Changes to a nanobody directed at FliS

The target was the flagellar secretion chaperone FliS from Nevskiaceae: MSSAALDYYRATSAHAGVEAATPHKLVEMLYAGILERLITARGAIGHGDRQTKLRALSSALAIVEHLRLSLDHVSGGEIARNLDALYDYMGRRLLQANLHDDVDAIDELLDLTRRIKSAWDAIAPMA

The starting nanobody, numbered sequentially along its chain, was: QVQLVETGGGLVQPGGSLRLSCTASGFTFSSYNMNWVRQAPGKGLEWLSGISGSGGSTSYADSVKGRFTISRDNAKNTLYLQMNSLQPDDTAVYFCAREFHNSEPSFLRLFDYWGQGTQVTVSS

Computed backbone of the complex, before any changes:
Amino acid sequence: MSSAALDYYRATSAHAGVEAATPHKLVEMLYAGILERLITARGAIGHGDRQTKLRALSSALAIVEHLRLSLDHVSGGEIARNLDALYDYMGRRLLQANLHDDVDAIDELLDLTRRIKSAWDAIAPMA
Amino acid sequence: QVQLVETGGGLVQPGGSLRLSCTASGFTFSSYNMNWVRQAPGKGLEWLSGISGSGGSTSYADSVKGRFTISRDNAKNTLYLQMNSLQPDDTAVYFCAREFHNSEPSFLRLFDYWGQGTQVTVSS
């Protein structure tokens, strides 16, 4: 029995590939993936496209679950705990956006994800 | 080419024990940290335990600490999970996962290859 979360994890990890990607790049791609799905879902709500909305928000939630699995609570201390709480909040807002076609929730998630991604990009490894 | 194959799952009564195995091929096994992750029915993925490439360092999630023991045999390319004092909440599909080369930053643990999983069912 496979789950959508594991299937999605495998798909995003396969894109990263063991030879082609770094841990930093994988996480960058996950944040970018959330942004893309949120933009898609926002447009889908505006067009009344329920199928595209459901697909996009479900994918965004799977990416958030991927990020939560990737936290090392043993070594990560307060940073891992804070990110876990943030990802938990994002997951709950994604469900609200889906249930109520809540564009304000999507806009909040976009702003939040852009802020996180900006902080992540700022710690990129030097060449 | 990289392949991870889990075995040893099955049905066990509460309080019982199982040992899971994961046979690795297609890469230099001893060069990679390895991990166990599970998925209970209707739930997300839960990291359980990790072990360094040499076997010298291990870590455990609080939910399994004291009951589960991770180990590896690099001569046999095999990862193990000894599970004791099993309870119904331990019912899940158990996966072995290969960690990326040393993750940065230290708060992350990322996996690039997964096995197919083995079912563990704890039921009276």
């Amino acid at each position: 029995m496979s789950s959508a979360a594991l299937d999605y994890y495998r798909a995003t990890s396969a894109h990263a590939g063991v030879e082609a990607a770094t841990p930093h790049k994988l996480v960058e791609m996950l944040y970018a993936g959330i942004l893309e799905r949120l933009i898609t879902a926002r447009g889908a709500i505006g067009h009344g496209d329920r199928q595209t909305k459901l697909r996009a928000l479900s994918s965004a939630l799977a990416i958030v679950e991927h990020l939560r699995l990737s936290l090392d609570h043993v070594s990560g201390g307060e940073i891992a705990r804070n990110l876990d709480a943030l990802y938990d909040y994002m997951g709950r807002r994604l469900l609200q956006a889906n249930l109520h076609d809540d564009v304000d929730a999507i806009d909040e998630l976009l702003d939040l994800t852009r802020r996180i991604k900006s902080a992540w990009d700022a710690i990129a490894p030097m060449a | 080419q990289v392949q991870l194959v889990e075995t040893g799952g099955g049905l066990v009564q509460p309080g019982g024990s199982l040992r899971l195995s994961c046979t690795a091929s297609g890469f230099t096994f001893s060069s990679y940290n390895m991990n166990w992750v599970r998925q209970a029915p209707g739930k997300g993925l839960e990291w359980l335990s990790g072990i360094s490439g040499s076997g010298g360092s291990t870590s455990y999630a609080d939910s399994v600490k004291g009951r589960f023991t991770i180990s590896r045999d690099n001569a046999k390319n095999t990862l193990y999970l000894q599970m004791n004092s099993l309870q119904p909440d331990d019912t899940a599909v158990y996966f072995c996962a290969r960690e990326f080369h040393n993750s940065e930053p230290s708060f992350l643990r990322l996996f690039d290859y997964w096995g197919q999983g083995t079912q563990v069912t704890v039921s009276s």

All structures and binding effects described here were predicted, not measured.

The first variant, F107W/F111Y, enlarged two aromatic residues in the binder's CDR3. Phe107 lay against the target's Gly76, Ile79, Leu83 and Trp120 and shared a main-chain hydrogen bond with its Asp72. Phe111 touched target Leu69 and hydrogen-bonded through its backbone to Tyr9. Relative to the start, the pair was predicted to be detrimental to binding. The variant could not be placed reliably on FliS. One of the larger, more polar rings may have fitted poorly, and the starting sequence remained the working design.

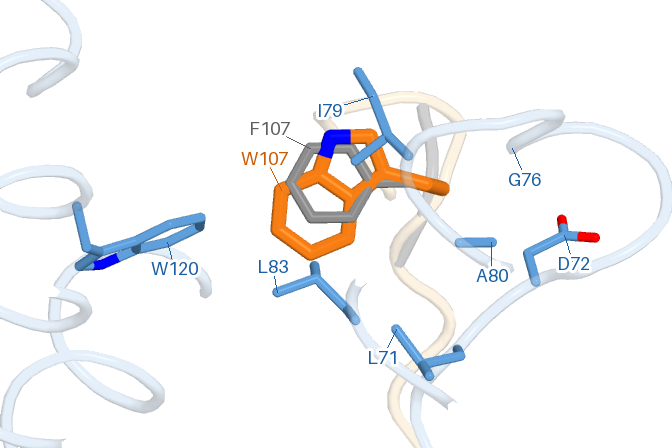
F107W is shown with target Asp72, Gly76, Ile79, Leu83 and Trp120, with the old side chain in gray, the new one in orange and the target's residues in blue. Only one of the repeated predictions is pictured each time, with dashes for its possible hydrogen bonds; a bond that most other predictions lack is treated as absent in the text.

L108D/L110G replaced two CDR3 leucines: Leu108, which rested on target Trp120, and Leu110, which met target Pro23, Leu26, Val27 and Ser70. Owing to these changes, the modelled complex weakened greatly. No dependable binding mode remained. A carboxylate and a glycine were probably poor substitutes on this largely nonpolar surface, though their effects could not be separated.

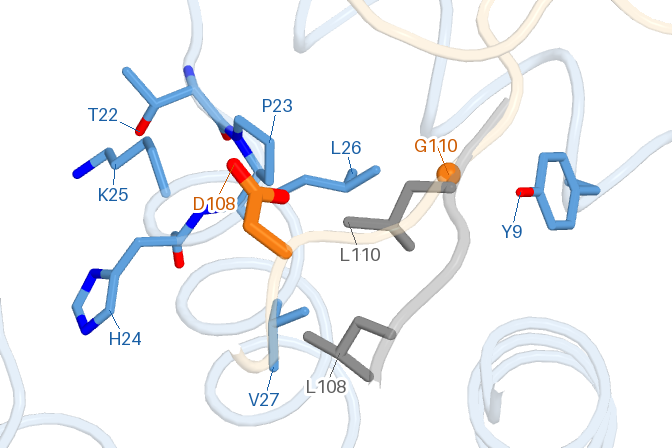
L108D/L110G is overlaid on the earlier pose near target Pro23, Leu26 and Val27.

S59V/L108Y was examined next. Ser59, in CDR2, touched target Val74, while Leu108 sat against target Trp120. Predicted binding was sharply diminished. The new contacts were uncertain; tyrosine may have been too bulky at 108, but the valine could also have contributed.

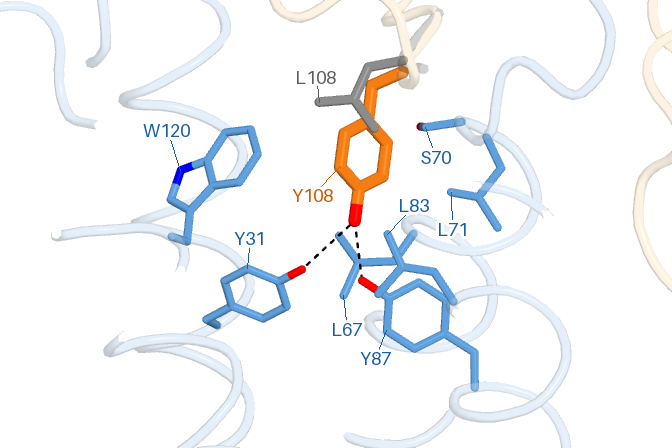
L108Y is shown among target Tyr31, Leu67, Leu71, Leu83 and Trp120.

D112I changed only the CDR3 aspartate that lay against target Val18. Compared with the working design, it was predicted to be highly detrimental to binding. The nanobody no longer had a well-defined position. Isoleucine would seem a natural partner for valine, so the contact did not explain the loss.

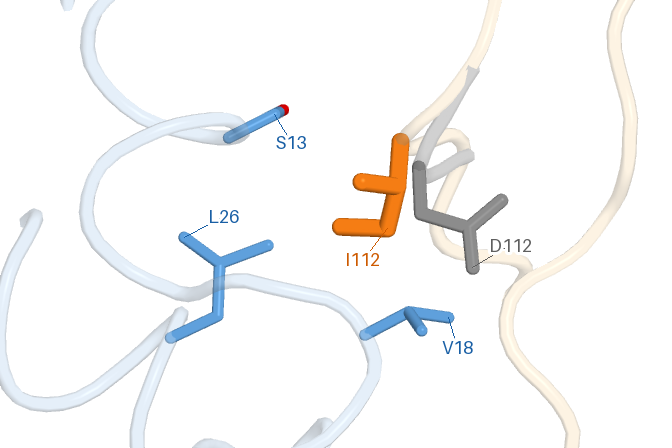
D112I is superimposed on the earlier pose beside target Ser13, Val18 and Leu26.

S106H/L110V altered CDR3 at Ser106, which grazed target Asp72, Ser75 and Gly76, and at Leu110, on the target patch around Pro23 and Leu26. With these changes the computed complex strengthened, and the variant became the working design. His106 stayed peripheral, adding only a faint contact with target Ile79. Val110 kept target Pro23 and Leu26 but gave up Val27 and Ser70, while the binder's Leu108 now reached Pro23 and Val27. The shorter side chain may have let its neighbour settle in, although a contribution from the histidine could not be excluded.

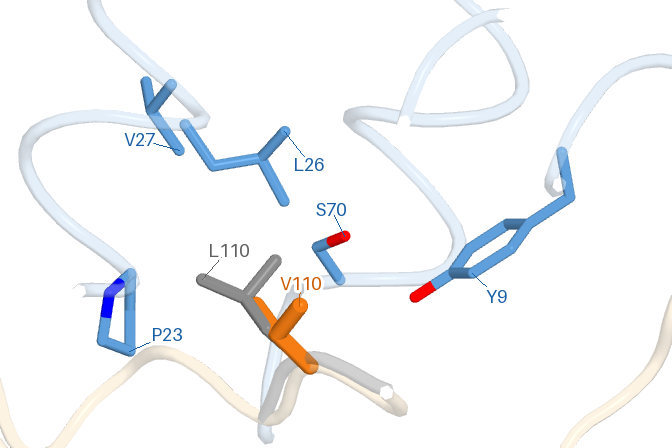
L110V is shown with target Tyr9, Pro23, Leu26, Val27 and Ser70.

F107K/R109M replaced the ring beside target Ile79, Leu83 and Trp120, together with CDR3 Arg109, which formed a salt bridge to target Asp72 and a main-chain hydrogen bond to Ser70. As a result, the predicted complex became much weaker. It had no reliable geometry. Either change could have been responsible, since one put a charge into a hydrophobic site and the other removed the aspartate's counter-charge.

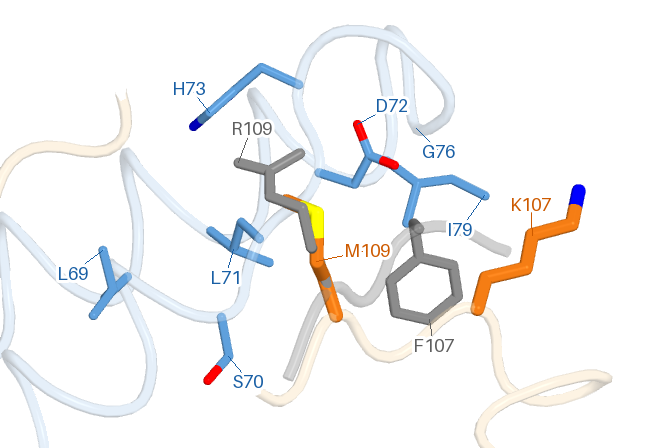
F107K/R109M is laid onto the earlier pose with target Ser70, Asp72, Gly76 and Ile79.

In S59T/F107R, the serine touching target Val74 gained a methyl group, and the phenylalanine against target Ile79 and Leu83 became arginine. The combination was expected to be very damaging to binding relative to the working design. No convincing placement emerged. A charge at 107 seemed the likelier cause, but this pair alone could not establish that.

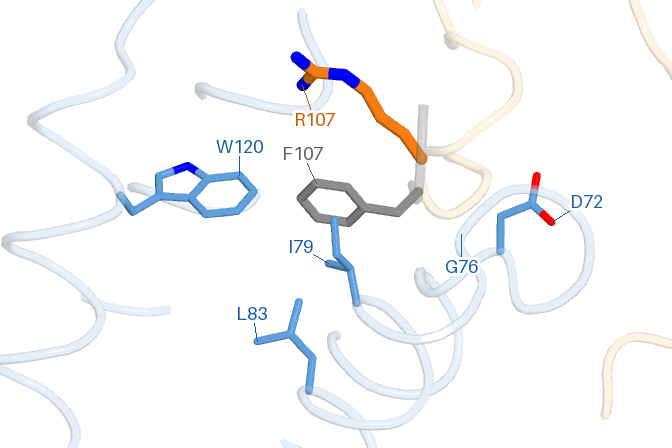
F107R is overlaid on the earlier pose among target Asp72, Ile79, Leu83 and Trp120.

P105L/V110L changed CDR3 Pro105, by now only skimming target His24 and Trp120, and restored leucine in place of the valine on target Pro23 and Leu26. Owing to the pair, the modelled complex weakened. Leu105 did make fuller contact with target His24 and Trp120, and Leu110 kept the valine's partners, but the binder's Leu108 lost its hold on Pro23 and Val27. This supported the idea that leucine at 110 crowded its neighbour.

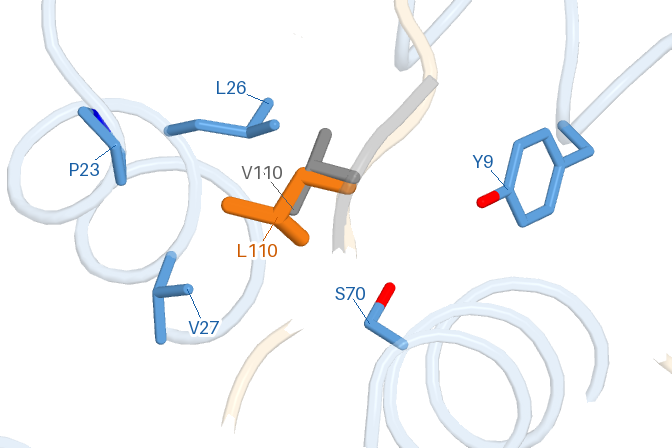
V110L is shown beside target Pro23, Leu26, Val27 and Ser70.

F111P was then examined, at a residue that leaned on target Tyr9 and Leu69 and hydrogen-bonded to Tyr9 through its backbone. Computed binding was severely diminished by it. The interface could no longer be defined. Proline lacks both the aromatic ring and the amide hydrogen, and it restricts the backbone, so it plausibly disturbed both the packing and the shape of the loop.

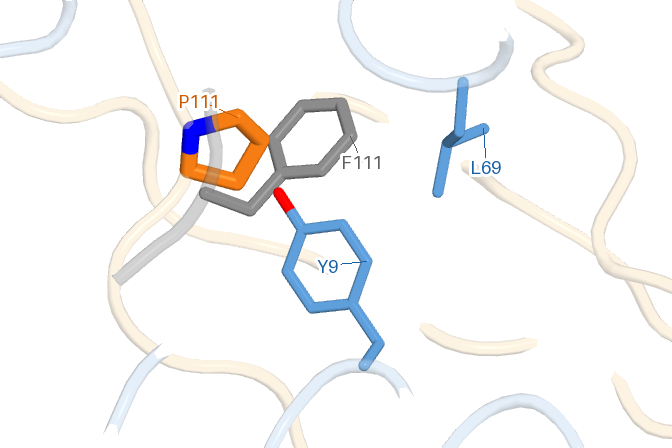
F111P is superimposed on the earlier pose next to target Tyr9 and Leu69.

N102S/P105F shortened CDR3 Asn102, which rested against target Pro23, and replaced the proline lying loosely by target His24 and Trp120. Relative to the working design, this was predicted to benefit binding, and both changes were carried forward. Ser102 only brushed target Pro23, whereas Phe105 spread across target His24, Trp120 and Ile123. A ring covering surface that proline hardly reached was the likeliest explanation, though neither change was tested alone.

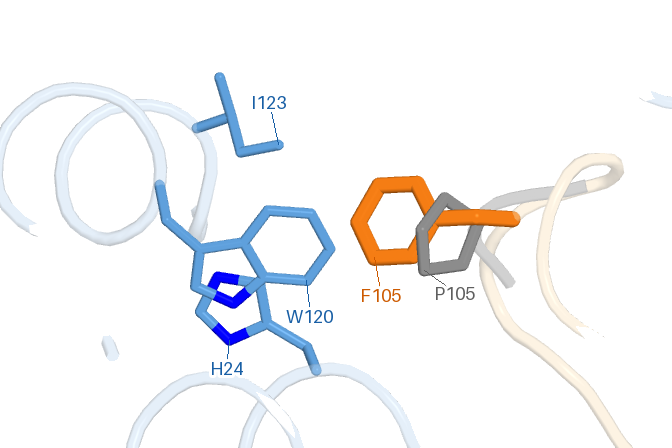
P105F is shown with target His24, Trp120 and Ile123.

E104S removed a CDR3 carboxylate in glancing contact with target Thr22, Pro23 and His24. With this change the predicted complex held about as well as before, and the working design kept its glutamate. Ser104 made no persistent contact with FliS, suggesting that the position contributed little at this stage.

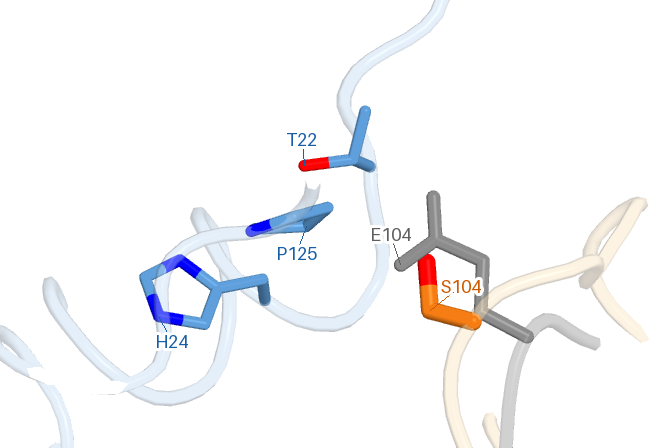
E104S is shown near target Thr22, His24 and Pro125.

Next came R109T, at the arginine that paired with target Asp72 and was bonded, backbone to backbone, to Ser70. Modelled binding was greatly reduced. No trustworthy arrangement of the chains was found. Threonine, like the earlier methionine, could not form the salt bridge, which pointed to a need for the charge, although arginine's length may also have mattered.

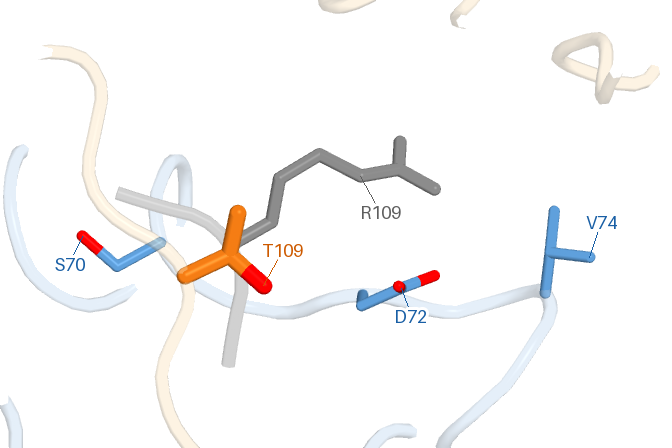
R109T is laid onto the earlier pose beside target Ser70, Asp72 and Val74.

F105V/F107N exchanged both phenylalanines flanking target Trp120, the first also touching His24 and Ile123, the second Gly76, Ile79 and Leu83. Against the working design, this was predicted to be strongly detrimental to binding. The nanobody's position became uncertain. A small valine and a polar asparagine presumably could not cover the hydrophobic surface that the rings had occupied.

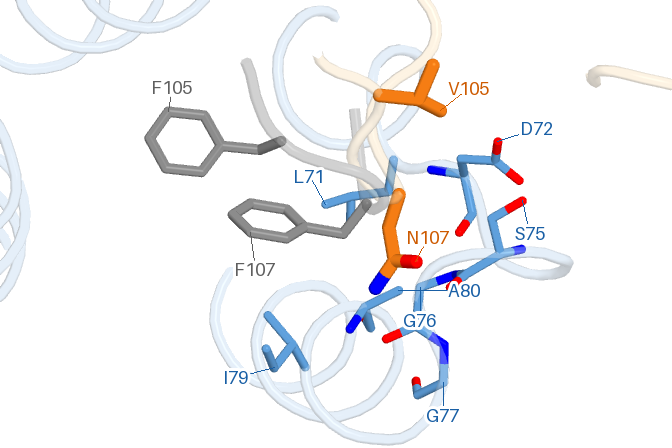
F105V/F107N is overlaid on the earlier pose near target Leu71, Asp72, Gly76 and Ile79.

F107R was then made by itself, replacing the ring seated among target Gly76, Ile79, Leu83 and Trp120. Owing to this change alone, the computed complex weakened drastically. Again there was no well-determined binding mode, so arginine was damaging even without its earlier companion, S59T. The site apparently needed a nonpolar occupant, despite the nearby negative charge of target Asp72.

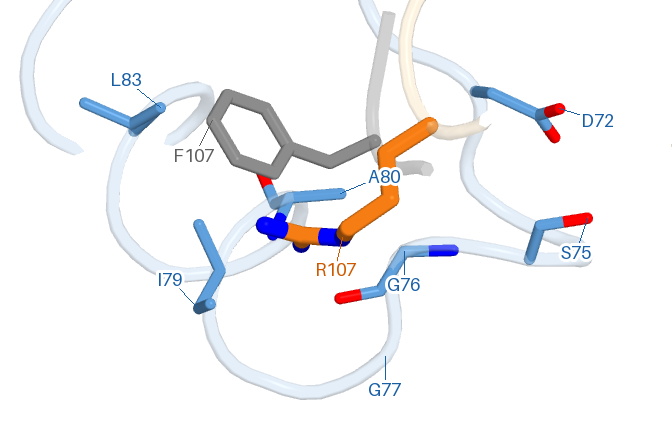
F107R is superimposed on the earlier pose with target Asp72, Gly76, Ile79 and Leu83.

The variant F105W/L108I enlarged the ring on target His24, Trp120 and Ile123 and moved the branch point of the leucine on target Pro23, Val27 and Trp120. Predicted binding fell steeply. New contacts could not be assigned with confidence. Both replacements were hydrophobic, so shape was probably the difficulty, at one position or both.

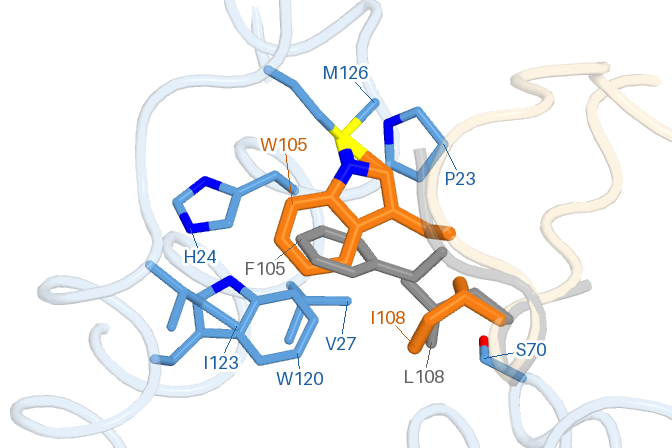
F105W/L108I is shown among target Pro23, His24, Val27, Trp120 and Ile123.

E104D/H106S shortened the glutamate that skimmed target Thr22, Pro23 and His24, and returned His106, now resting on target Gly76, to serine. The pair was predicted to be roughly neutral for binding and was not adopted. Asp104 lay against target Pro125, while Ser106 touched target Ser75 and hydrogen-bonded to its backbone. These positions seemed able to trade one modest contact for another, which also hinted that valine had mattered more than histidine in S106H/L110V.

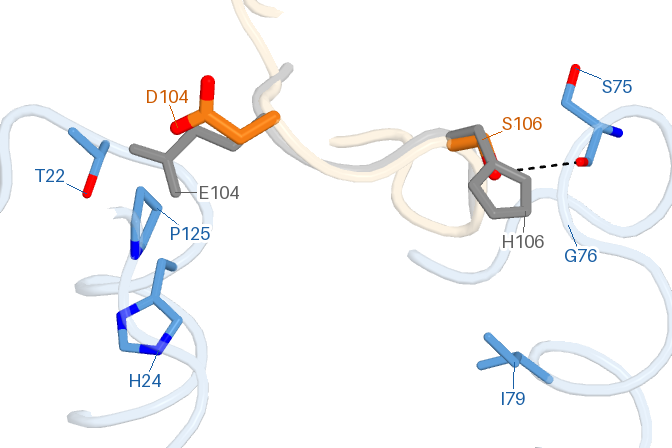
E104D/H106S is shown with target Thr22, His24, Ser75, Gly76 and Pro125.

S103R put a long, basic side chain in place of a CDR3 serine that only grazed target Pro23. Owing to it, the modelled complex strengthened, and the change was kept. Arg103 itself made just a light contact with target Ser75. Elsewhere, the binder's Glu104 settled onto target Pro23 and hydrogen-bonded to the backbone of His24, and the binder's Arg109 gained a hydrogen bond to the backbone of target Leu69. The benefit was therefore probably indirect, arising from an adjustment of the loop.

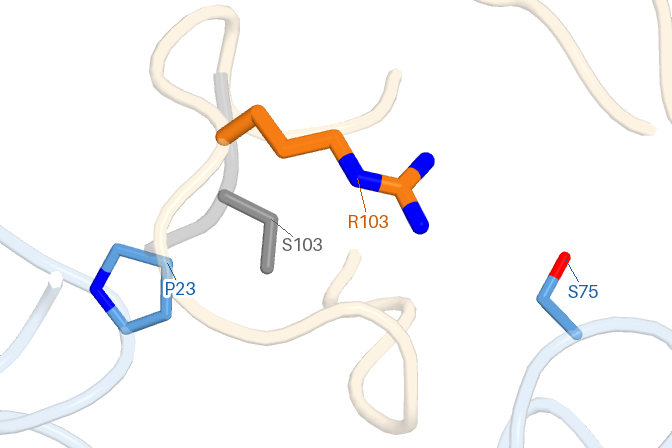
S103R is shown with target Pro23 and Ser75.

The best design overall carried N102S/S103R/P105F/S106H/L110V, had a confidently modelled interface, and was predicted to bind far better than the start: QVQLVETGGGLVQPGGSLRLSCTASGFTFSSYNMNWVRQAPGKGLEWLSGISGSGGSTSYADSVKGRFTISRDNAKNTLYLQMNSLQPDDTAVYFCAREFHSREFHFLRVFDYWGQGTQVTVSS

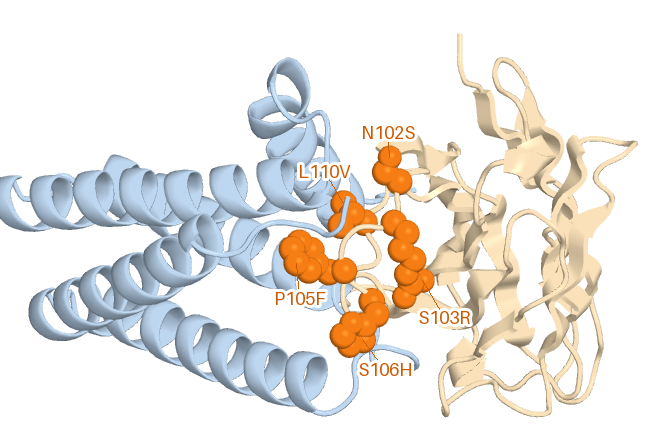
The whole final complex is shown with the target in pale blue, the binder in pale orange and the side chains that differ from the start as orange spheres.

Taken together, the predictions favored a CDR3 that laid closely fitted hydrophobic side chains around target Trp120. Phe105 covered it along with target His24 and Ile123, Phe107 linked it to target Ile79 and Leu83, and Leu108 bridged it to target Pro23 and Val27. At binder position 110, a compact valine on target Leu26 appeared to leave Leu108 the room it needed.

They also favored Arg109, with its salt bridge to target Asp72 and hydrogen bonds to the adjacent target backbone, and Phe111 against target Tyr9 and Leu69. Arginine at 103 seemed to help indirectly, while binder positions 104 and 106 tolerated the small polar replacements tried. Beyond CDR3, framework Gln39, Leu45, Phe95, Trp114 and Gly115 met the target's N-terminal segment, and Trp47 joined CDR2 Ser59 on target Val74, but none of these was varied by itself.

The predictions argued against charged or polar residues at 107, loss of the arginine at 109, proline at 111 and stripping the hydrophobic side chains from 108 and 110 together. They also disfavored isoleucine at 112, for reasons the contacts left unclear. Extra bulk was no general remedy: every variant with tryptophan at 105 or 107, or tyrosine at 108 or 111, lost predicted binding, although each carried a second change.